Mutating a minibinder against L-serine deaminase

The target was L-serine deaminase from Bacillales: MKYESAFEIIGPVMVGPSSSHTAGAVRIGNIARQLSEFEPAVVRFELMGSFAETYQGHGTDLALLAGVMGYTTFSDEVADAKKIAEERQLRYSFDTVPVGNFHPNSVRVILISEDNKELTLVASSLGGGKAEVQEIEKLPLKFTGEQPTLVFYHDDSIGFIADITLALTKRGYNIARFANERWNKGGKAISICVVDSVVSQSLLEEFNEEVPAITRSSFIQTV

The starting minibinder was: MIKELYEIVEEILDKAFKEIDKMYREAQKKADKKEKQKVFQEANELEAELDPLEELRNFLFKKL

The predicted pose of the binder on its target:
């Protein structure tokens, strides 16, 4: 068999159609990569619902893996994603799990660095090339990445929201959406902030200095 | 009811994606590359036609 999936035969032609099982899967991988802040040595995918039942014919596995490696829906490399991952010594696995209460086109992505940093998220492909994060580190934080999105890991402390929103306002950022979730009262939390303007790594470094409660930050620019 | 409508729409999508997946897998068995490409293009076009139904499903899912 010369071909393992539709990507090997159709190639990037499917980039134009906003397939929920191909283009959306690449975007889920891109989101996971941007959130992680590290180069993965291991990636595990837990496919749910429709993804779990249809990924072999659609090439959803190749799309997810390519996205984690930083390729886009326009990249010729999507069809070769497994070969490229093996050449980079990126270990990967695909399992199927029950969907539970998630969207039917959902996947849990688990990224692990060689020094054991870890990121786990659940994301869904909504169709039309759109992806939505459902959970970060088991916290229910929903966002699509259609606008620049800041993600702050921080202490659940009095004044955090005021401090971070003031810091954004001082720099002229308009906040379209803010959400906060904590693991435990008084413990650790994640906040997301959707803004209207581009963000940069240097911006996050400024916030980390200005807002001591931040323990880690990342951002997603439109995928 | 929103839940009942959601379940109907989701069942339609589930069947459609499974049929499209079957089209892709059967096309992979063909010896002629031109025949494979034609079937893959047809399946891809059918998948794109599902976009409005996926949008409806997503709207209903949010209401659950």
């Amino acid at each position: 068999m010369k071909y393992e999936s539709a990507f090997e035969i159709i190639g990037p032609v499917m980039v134009g159609p906003s397939s929920s099982h191909t283009a959306g899967a690449v975007r889920i991988g891109n989101i996971a990569r941007q959130l992680s802040e590290f180069e993965p040595a291991v990636v595990r995918f837990e496919l749910m619902g429709s993804f779990a039942e249809t990924y072999q014919g659609h090439g959803t596995d190749l799309a997810l893996l390519a996205g984690v490696m930083g390729y886009t829906t326009f990249s010729d490399e999507v069809a070769d994603a497994k070969k490229i991952a093996e050449e980079r010594q990126l270990r990967y696995s695909f399992d199927t799990v029950p969907v539970g209460n998630f969207h039917p086109n959902s996947v849990r992505v688990i990224l692990i660095s060689e020094d054991n940093k870890e990121l786990t998220l659940v994301a869904s492909s909504l169709g039309g090339g759109k992806a939505e994060v459902q959970e970060i580190e088991k916290l229910p934080l929903k966002f699509t990445g259609e606008q620049p999105t800041l993600v702050f890991y921080h202490d659940d402390s009095i004044g955090f929201i005021a401090d971070i929103t003031l810091a954004l306002t001082k720099r002229g950022y308009n906040i379209a959406r803010f959400a906060n979730e904590r693991w435990n009262k008084g413990g650790k939390a994640i906040s997301i902030c959707v803004v209207d303007s581009v963000v940069s790594q240097s911006l996050l470094e400024e916030f980390n200095e200005e807002v001591p409660a931040i323990t880690r930050s990342s951002f997603i620019q439109t995928v | 009811m929103i839940k009942e409508l959601y379940e109907i729409v989701e069942e339609i999508l589930d069947k459609a994606f499974k049929e499209i997946d079957k089209m892709y897998r059967e096309a992979q068995k063909k010896a002629d590359k031109k025949e494979k490409q034609k079937v893959f293009q047809e399946a891809n076009e059918l998948e794109a036609e599902l976009d409005p139904l996926e949008e409806l499903r997503n709207f209903l899912f949010k209401k659950l």

All structures and binding effects described here came from computation rather than measurement.

The first mutant, carrying E10D, F40R, L46I and E49K, was predicted to be a better binder than the starting design. On the binder's first helix, E10 had rested against target P104, which the shorter aspartate only grazed. On the second helix, R40 just reached target F7, where F40 had made no lasting contact, and positions 46 and 49 had no steady partner before or after. The binder also shifted on the target, and these faint contacts did not explain the gain. This mutant became the current lead.

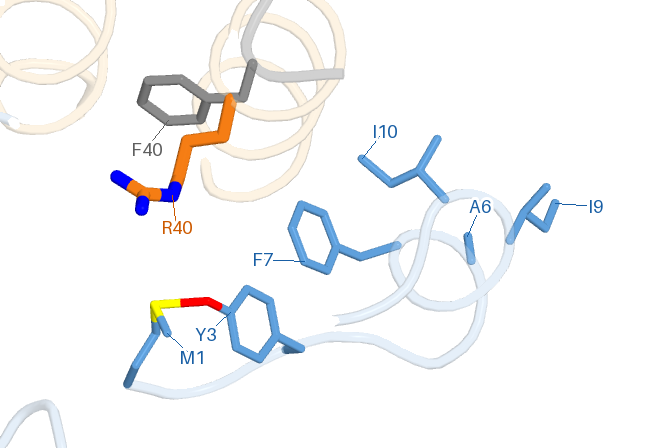
Binder mutation F40R near target Y3, F7 and I10, with the old side chain in gray, the new one in orange and target residues in blue. Throughout, dashed lines are the polar contacts of just the one model drawn; the text follows the consensus of the predictions, so the two can differ.

The computed effect of D21Y and F61E on binding, judged against the current lead, was a large reduction. Binder D21 had nestled against target T54, G57 and H58, hydrogen bonding to the backbone of the latter two and to the histidine side chain. Binder F61 had lain against target F102 and H103. The mutant could not be placed reliably, but tyrosine probably fitted poorly in the polar niche, and glutamate may have been a poor partner for the rings. Neither mutation was kept.

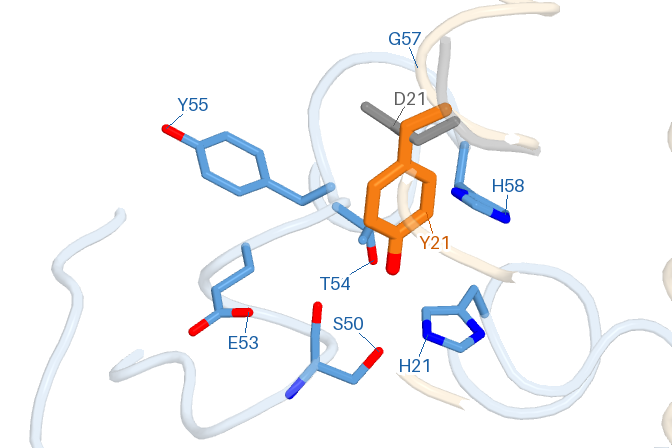
Binder D21Y beside target T54, G57 and H58, with the mutant overlaid on the earlier design's pose.

The mutant with D21F, D51I, R57L and F61Y showed greatly reduced predicted binding and was discarded. Its position on the target was uncertain. Phenylalanine could not supply the hydrogen bonds of binder D21, making it a plausible culprit. However, binder R57 had leaned on target P104, binder F61 had covered target F102 and H103, and binder D51 had brushed target S18 and G128, so no single mutation could be blamed.

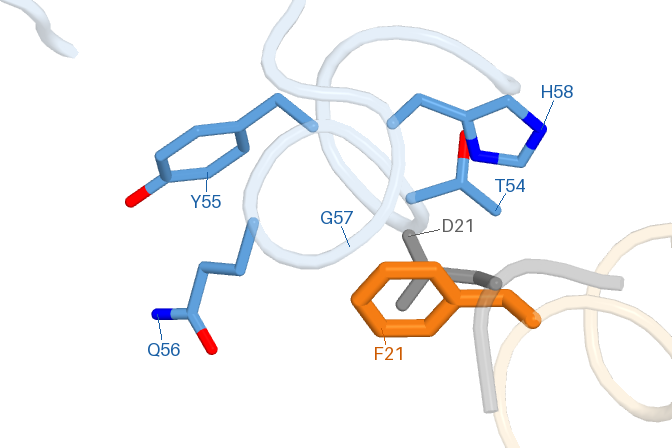
Binder D21F near target T54, G57 and H58, superimposed on the earlier design's pose.

Next to the current lead, the mutant with Y6H, D10S, D14V and K33M was predicted to bind far worse, and it was dropped. Binder Y6 and D10 had only skimmed target P104, binder D14 had sat near the like-charged target E53, and binder K33 had lacked a stable partner. No dependable binding arrangement emerged, a result that such sparse contacts left unexplained.

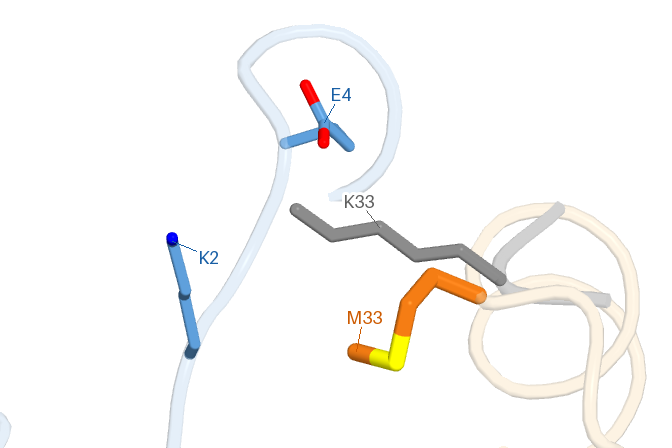
Binder K33M with target K2 and E4, shown with the mutant laid onto the earlier design's pose.

Against the target, the mutant with F17E and R57Q performed far worse in the predictions than the current lead, which stayed in place. Binder F17 had pressed against target H21, and binder R57 against target P104. The new contacts could not be established, but putting a charge where an aromatic ring had been sheltered was probably costly, and glutamine offered less reach than arginine.

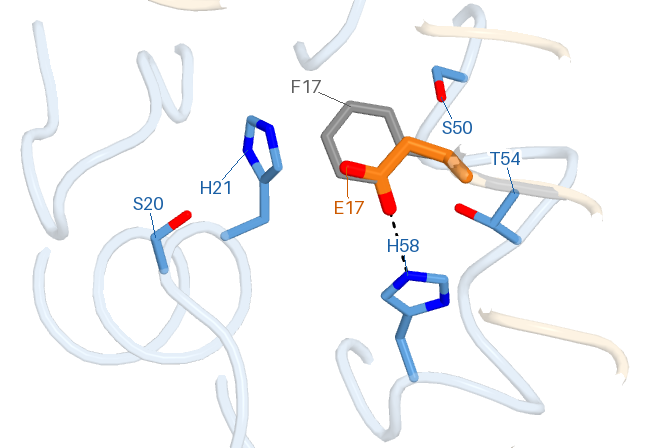
Binder F17E among target S20, H21, T54 and H58.

The mutant with D10Q, Y24F, E45H and E54K was computed to be a far worse binder than the current lead and was set aside. It had no well-defined placement. Binder E54 had hydrogen bonded to target S20, and binder Y24 had lain over target G57 and H58, while binder D10 and E45 had made little or no contact. Reversing the charge at 54 seemed the likeliest cause, although losing the tyrosine hydroxyl could have contributed.

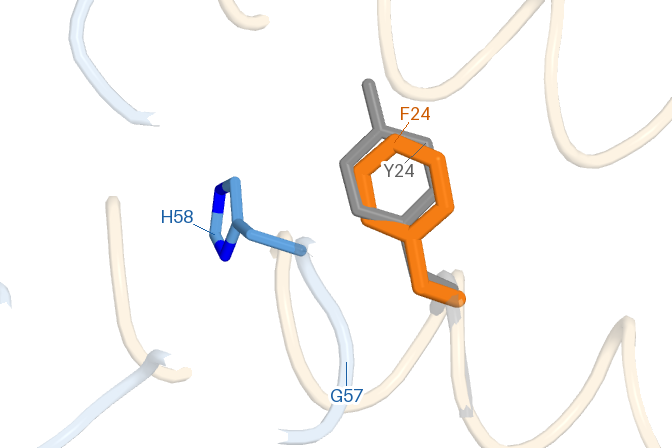
Binder Y24F next to target G57 and H58, overlaid on the earlier design's pose.

The predicted effect of D14M and K62E on binding was a large improvement over the current lead. Binder D14 had held a negative charge close to target E53, whereas methionine settled against target S50 and E53. Binder E47 also gained a hydrogen bond to target H58. Binder position 62, previously without a steady contact, now placed a like charge near target E132. Trading repulsion for packing at 14 was therefore the more plausible benefit, though it was not tested alone. Both mutations were carried forward.

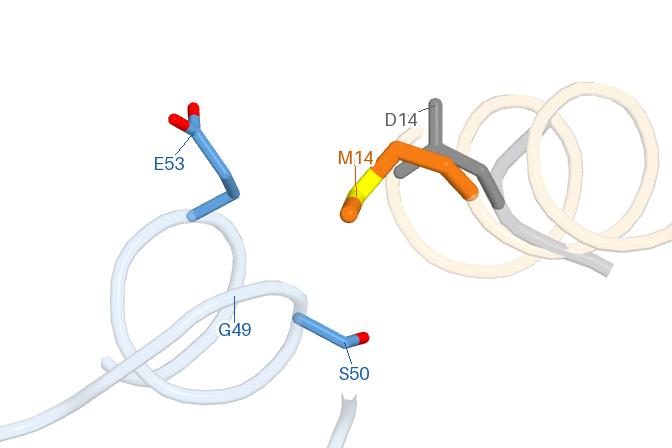
Binder D14M alongside target G49, S50 and E53.

The mutant with F17H and R40W showed reduced binding in the model, so the current lead stood. Binder H17 still met target H21 and added a hydrogen bond to target H58. In the current lead, however, binder R40 lay against target V13 and M14 and hydrogen bonded to the V13 backbone, and tryptophan kept only the contact with target M14. Binder R25 also lost its contact with target Q56, and binder E47 and E54 lost their bonds to target H58 and N105, respectively. These losses apparently outweighed the new bond.

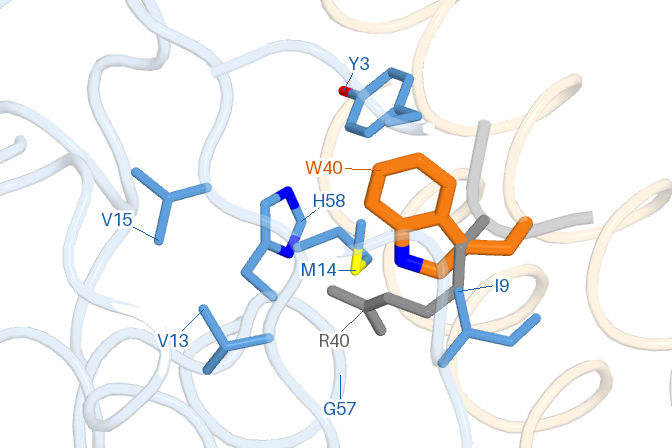
Binder R40W near target V13, M14 and V15.

Next to the current lead, the mutant with F17M and E47L was expected to bind worse, and it was not retained. Binder M17 preserved the packing against target H21 and added packing and a backbone hydrogen bond with target H58. Binder E47 had hydrogen bonded to target S19 and H58, but leucine, with no polar group on its side chain, merely brushed them and target V15. Binder D21 also lost its packing against target G57 and its bond to the target H58 side chain, suggesting a wider loosening of this polar network.

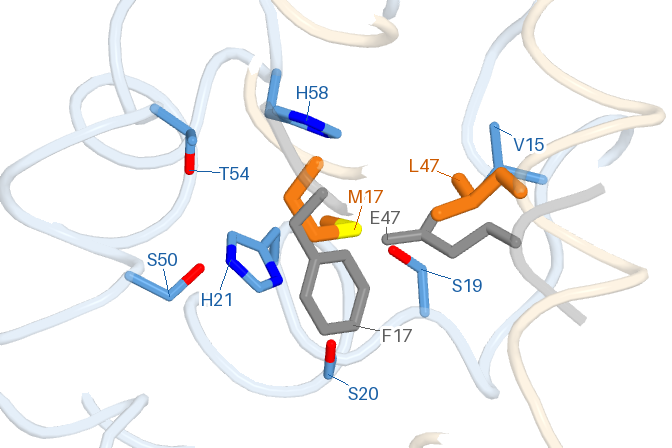
Binder F17M and E47L with target V15, S19, H21 and H58.

The mutant with Y6P, D21E, R40L and N58A performed far worse than the current lead in computed binding and was rejected. No trustworthy complex was obtained. Glutamate kept the charge of binder D21 but may have been too long for its bonds to target G57 and H58. Leucine could not reproduce binder R40's bond to the target V13 backbone, nor alanine the bonds of binder N58 to target H103 and the L126 backbone. Proline could also have disrupted the first helix.

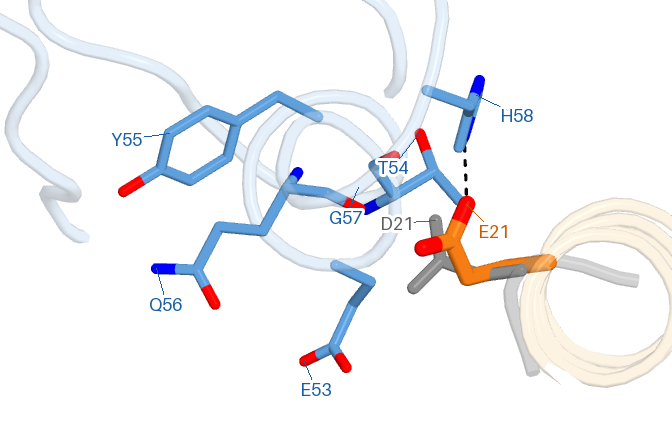
Binder D21E beside target T54, G57 and H58.

The mutant with M14K and F61K was modelled as a worse binder than the current lead and was abandoned. Binder K14 gave up methionine's packing against target S50 and E53 and formed no lasting contact, despite its charge being opposite to that of E53. Binder K61 stayed against target H103 and hydrogen bonded to the target N101 backbone, but lost target F102. Both positions seemed better served by nonpolar surface than by a flexible, charged side chain.

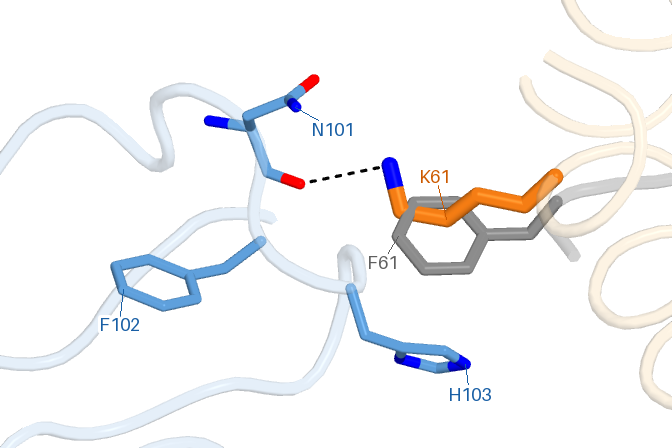
Binder F61K with target N101, F102 and H103.

The effect of D51Y and N58D on predicted binding, judged against the current lead, was an improvement. Binder D51 had no steady partner at this stage, whereas tyrosine lay against target G127 and G128, plausibly because glycines leave the backbone open to a flat ring. Binder D58 kept the hydrogen bond to target H103 and exchanged the backbone bond to target L126 for one to G127. Binder E54 gained packing against target G127 but lost its bond to target N105. Both mutations joined the current lead, their separate contributions unknown.

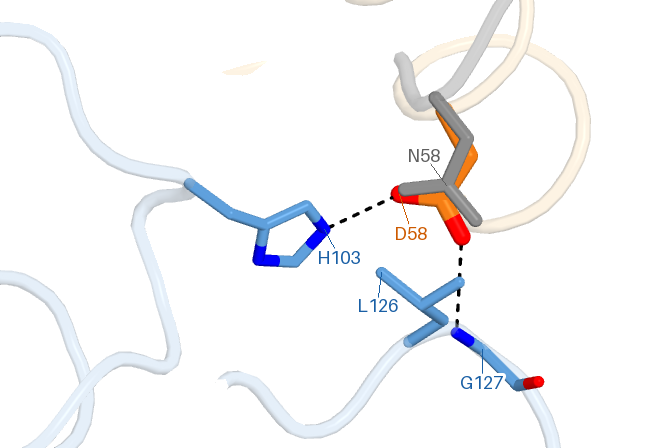
Binder N58D near target H103, L126 and G127.

The mutant with E11K and Q28D showed essentially unchanged predicted binding. Binder position 11 had no stable target contact with either charge, and aspartate at 28 lost only glutamine's glancing touch on target Q56 and G57. Both positions appeared peripheral enough to tolerate the changes, and the current lead was kept.

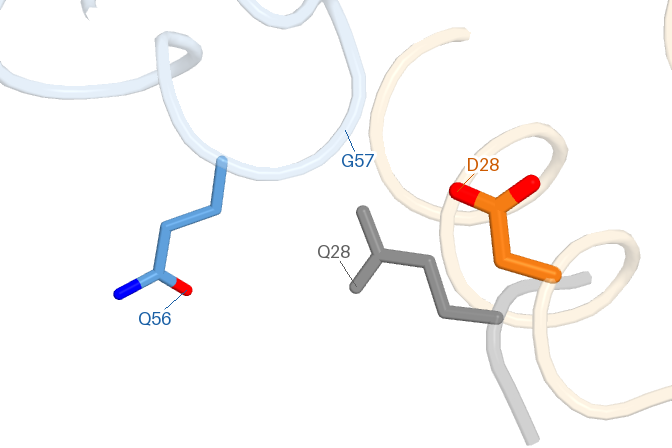
Binder Q28D with target Q56 and G57.

Next to the current lead, the mutant with M14K, F17L, E42K and E54K was computed to bind far worse, and it went no further. Binder K14 only grazed target G49, S50 and E53, where methionine had packed, and binder L17 lost target H21. Binder K54 lost the bond to target S20 and the packing against target G127, while position 42 remained without a partner. The binder shifted, and its K18, E47 and Y51 lost interactions with target E53, S19 and G127, respectively. Weakening both helices' footholds at once probably unseated it.

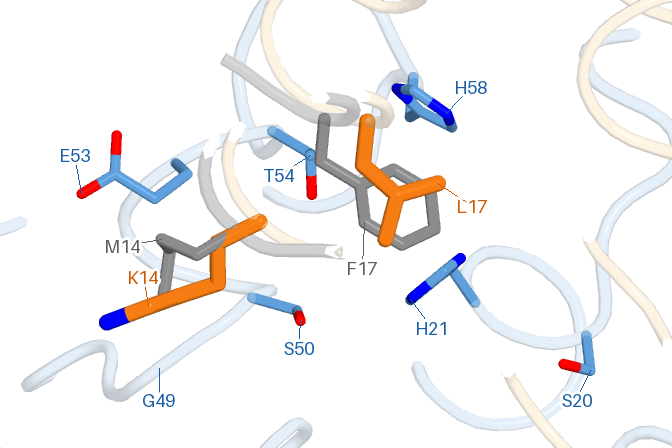
Binder M14K and F17L among target H21, G49, S50 and E53.

Against the target, the mutant with Y24W and D58M was predicted to perform far worse than the current lead and was not adopted. Its binding geometry was unresolved. Methionine could not replace the hydrogen bonds from binder D58 to target H103 and the G127 backbone, and tryptophan may have been too bulky where binder Y24 had met target G57 and H58.

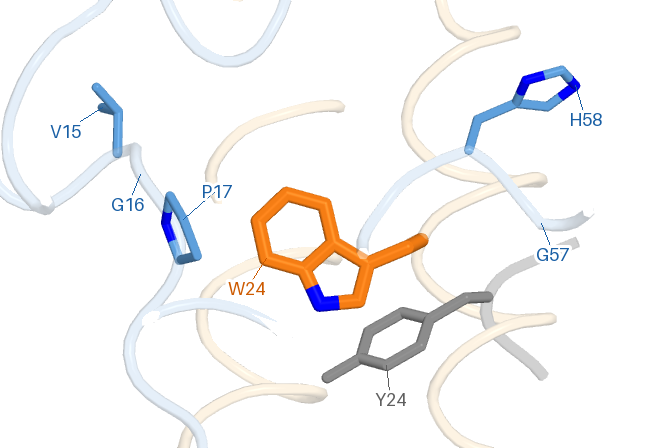
Binder Y24W near target P17, G57 and H58, superimposed on the earlier design's pose.

The best design overall carried E10D, D14M, F40R, L46I, E49K, D51Y, N58D and K62E. It was predicted to bind far better than the starting design, with a confidently modelled interface.

Its sequence was: MIKELYEIVDEILMKAFKEIDKMYREAQKKADKKEKQKVRQEANEIEAKLYPLEELRDFLFEKL

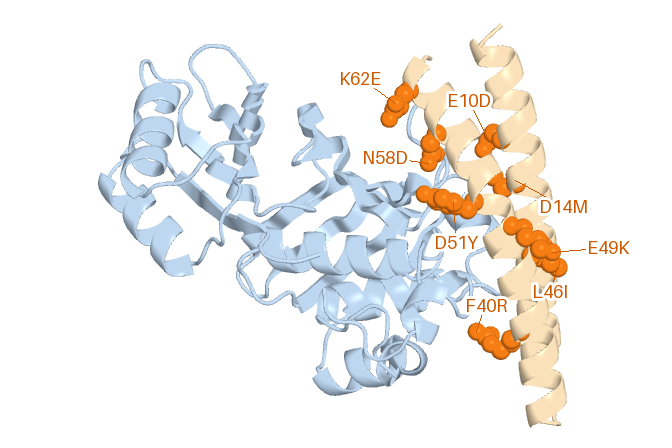
The whole final complex, with the target in pale blue, the binder in pale orange and side chains that differ from the start as orange spheres.

On the binder's first helix, the predictions favored a small hydrogen-bond acceptor, D21, at the target's G57 and H58 loop, surrounded by packing from binder I20, Y24 and R25. They also favored an aromatic F17 against target H21 and a nonpolar M14 against target G49, S50 and E53, with binder K18 supplying the salt bridge to E53.

On the second helix, they favored acidic hydrogen-bonding side chains: E47 for target S19 and H58, E54 for target S20, and D58 for target H103 and G127. Binder Y51 provided a ring for target G127 and G128, binder F61 another for target F102 and H103, and binder R57 a long side chain for target P104. Because mutations always came in groups, each preference remained an inference. With that caution, the predictions argued against larger residues at binder position 21, charges at 14, 17 or 61, lysine at 54, and nonpolar replacements at 40, 47 or 58.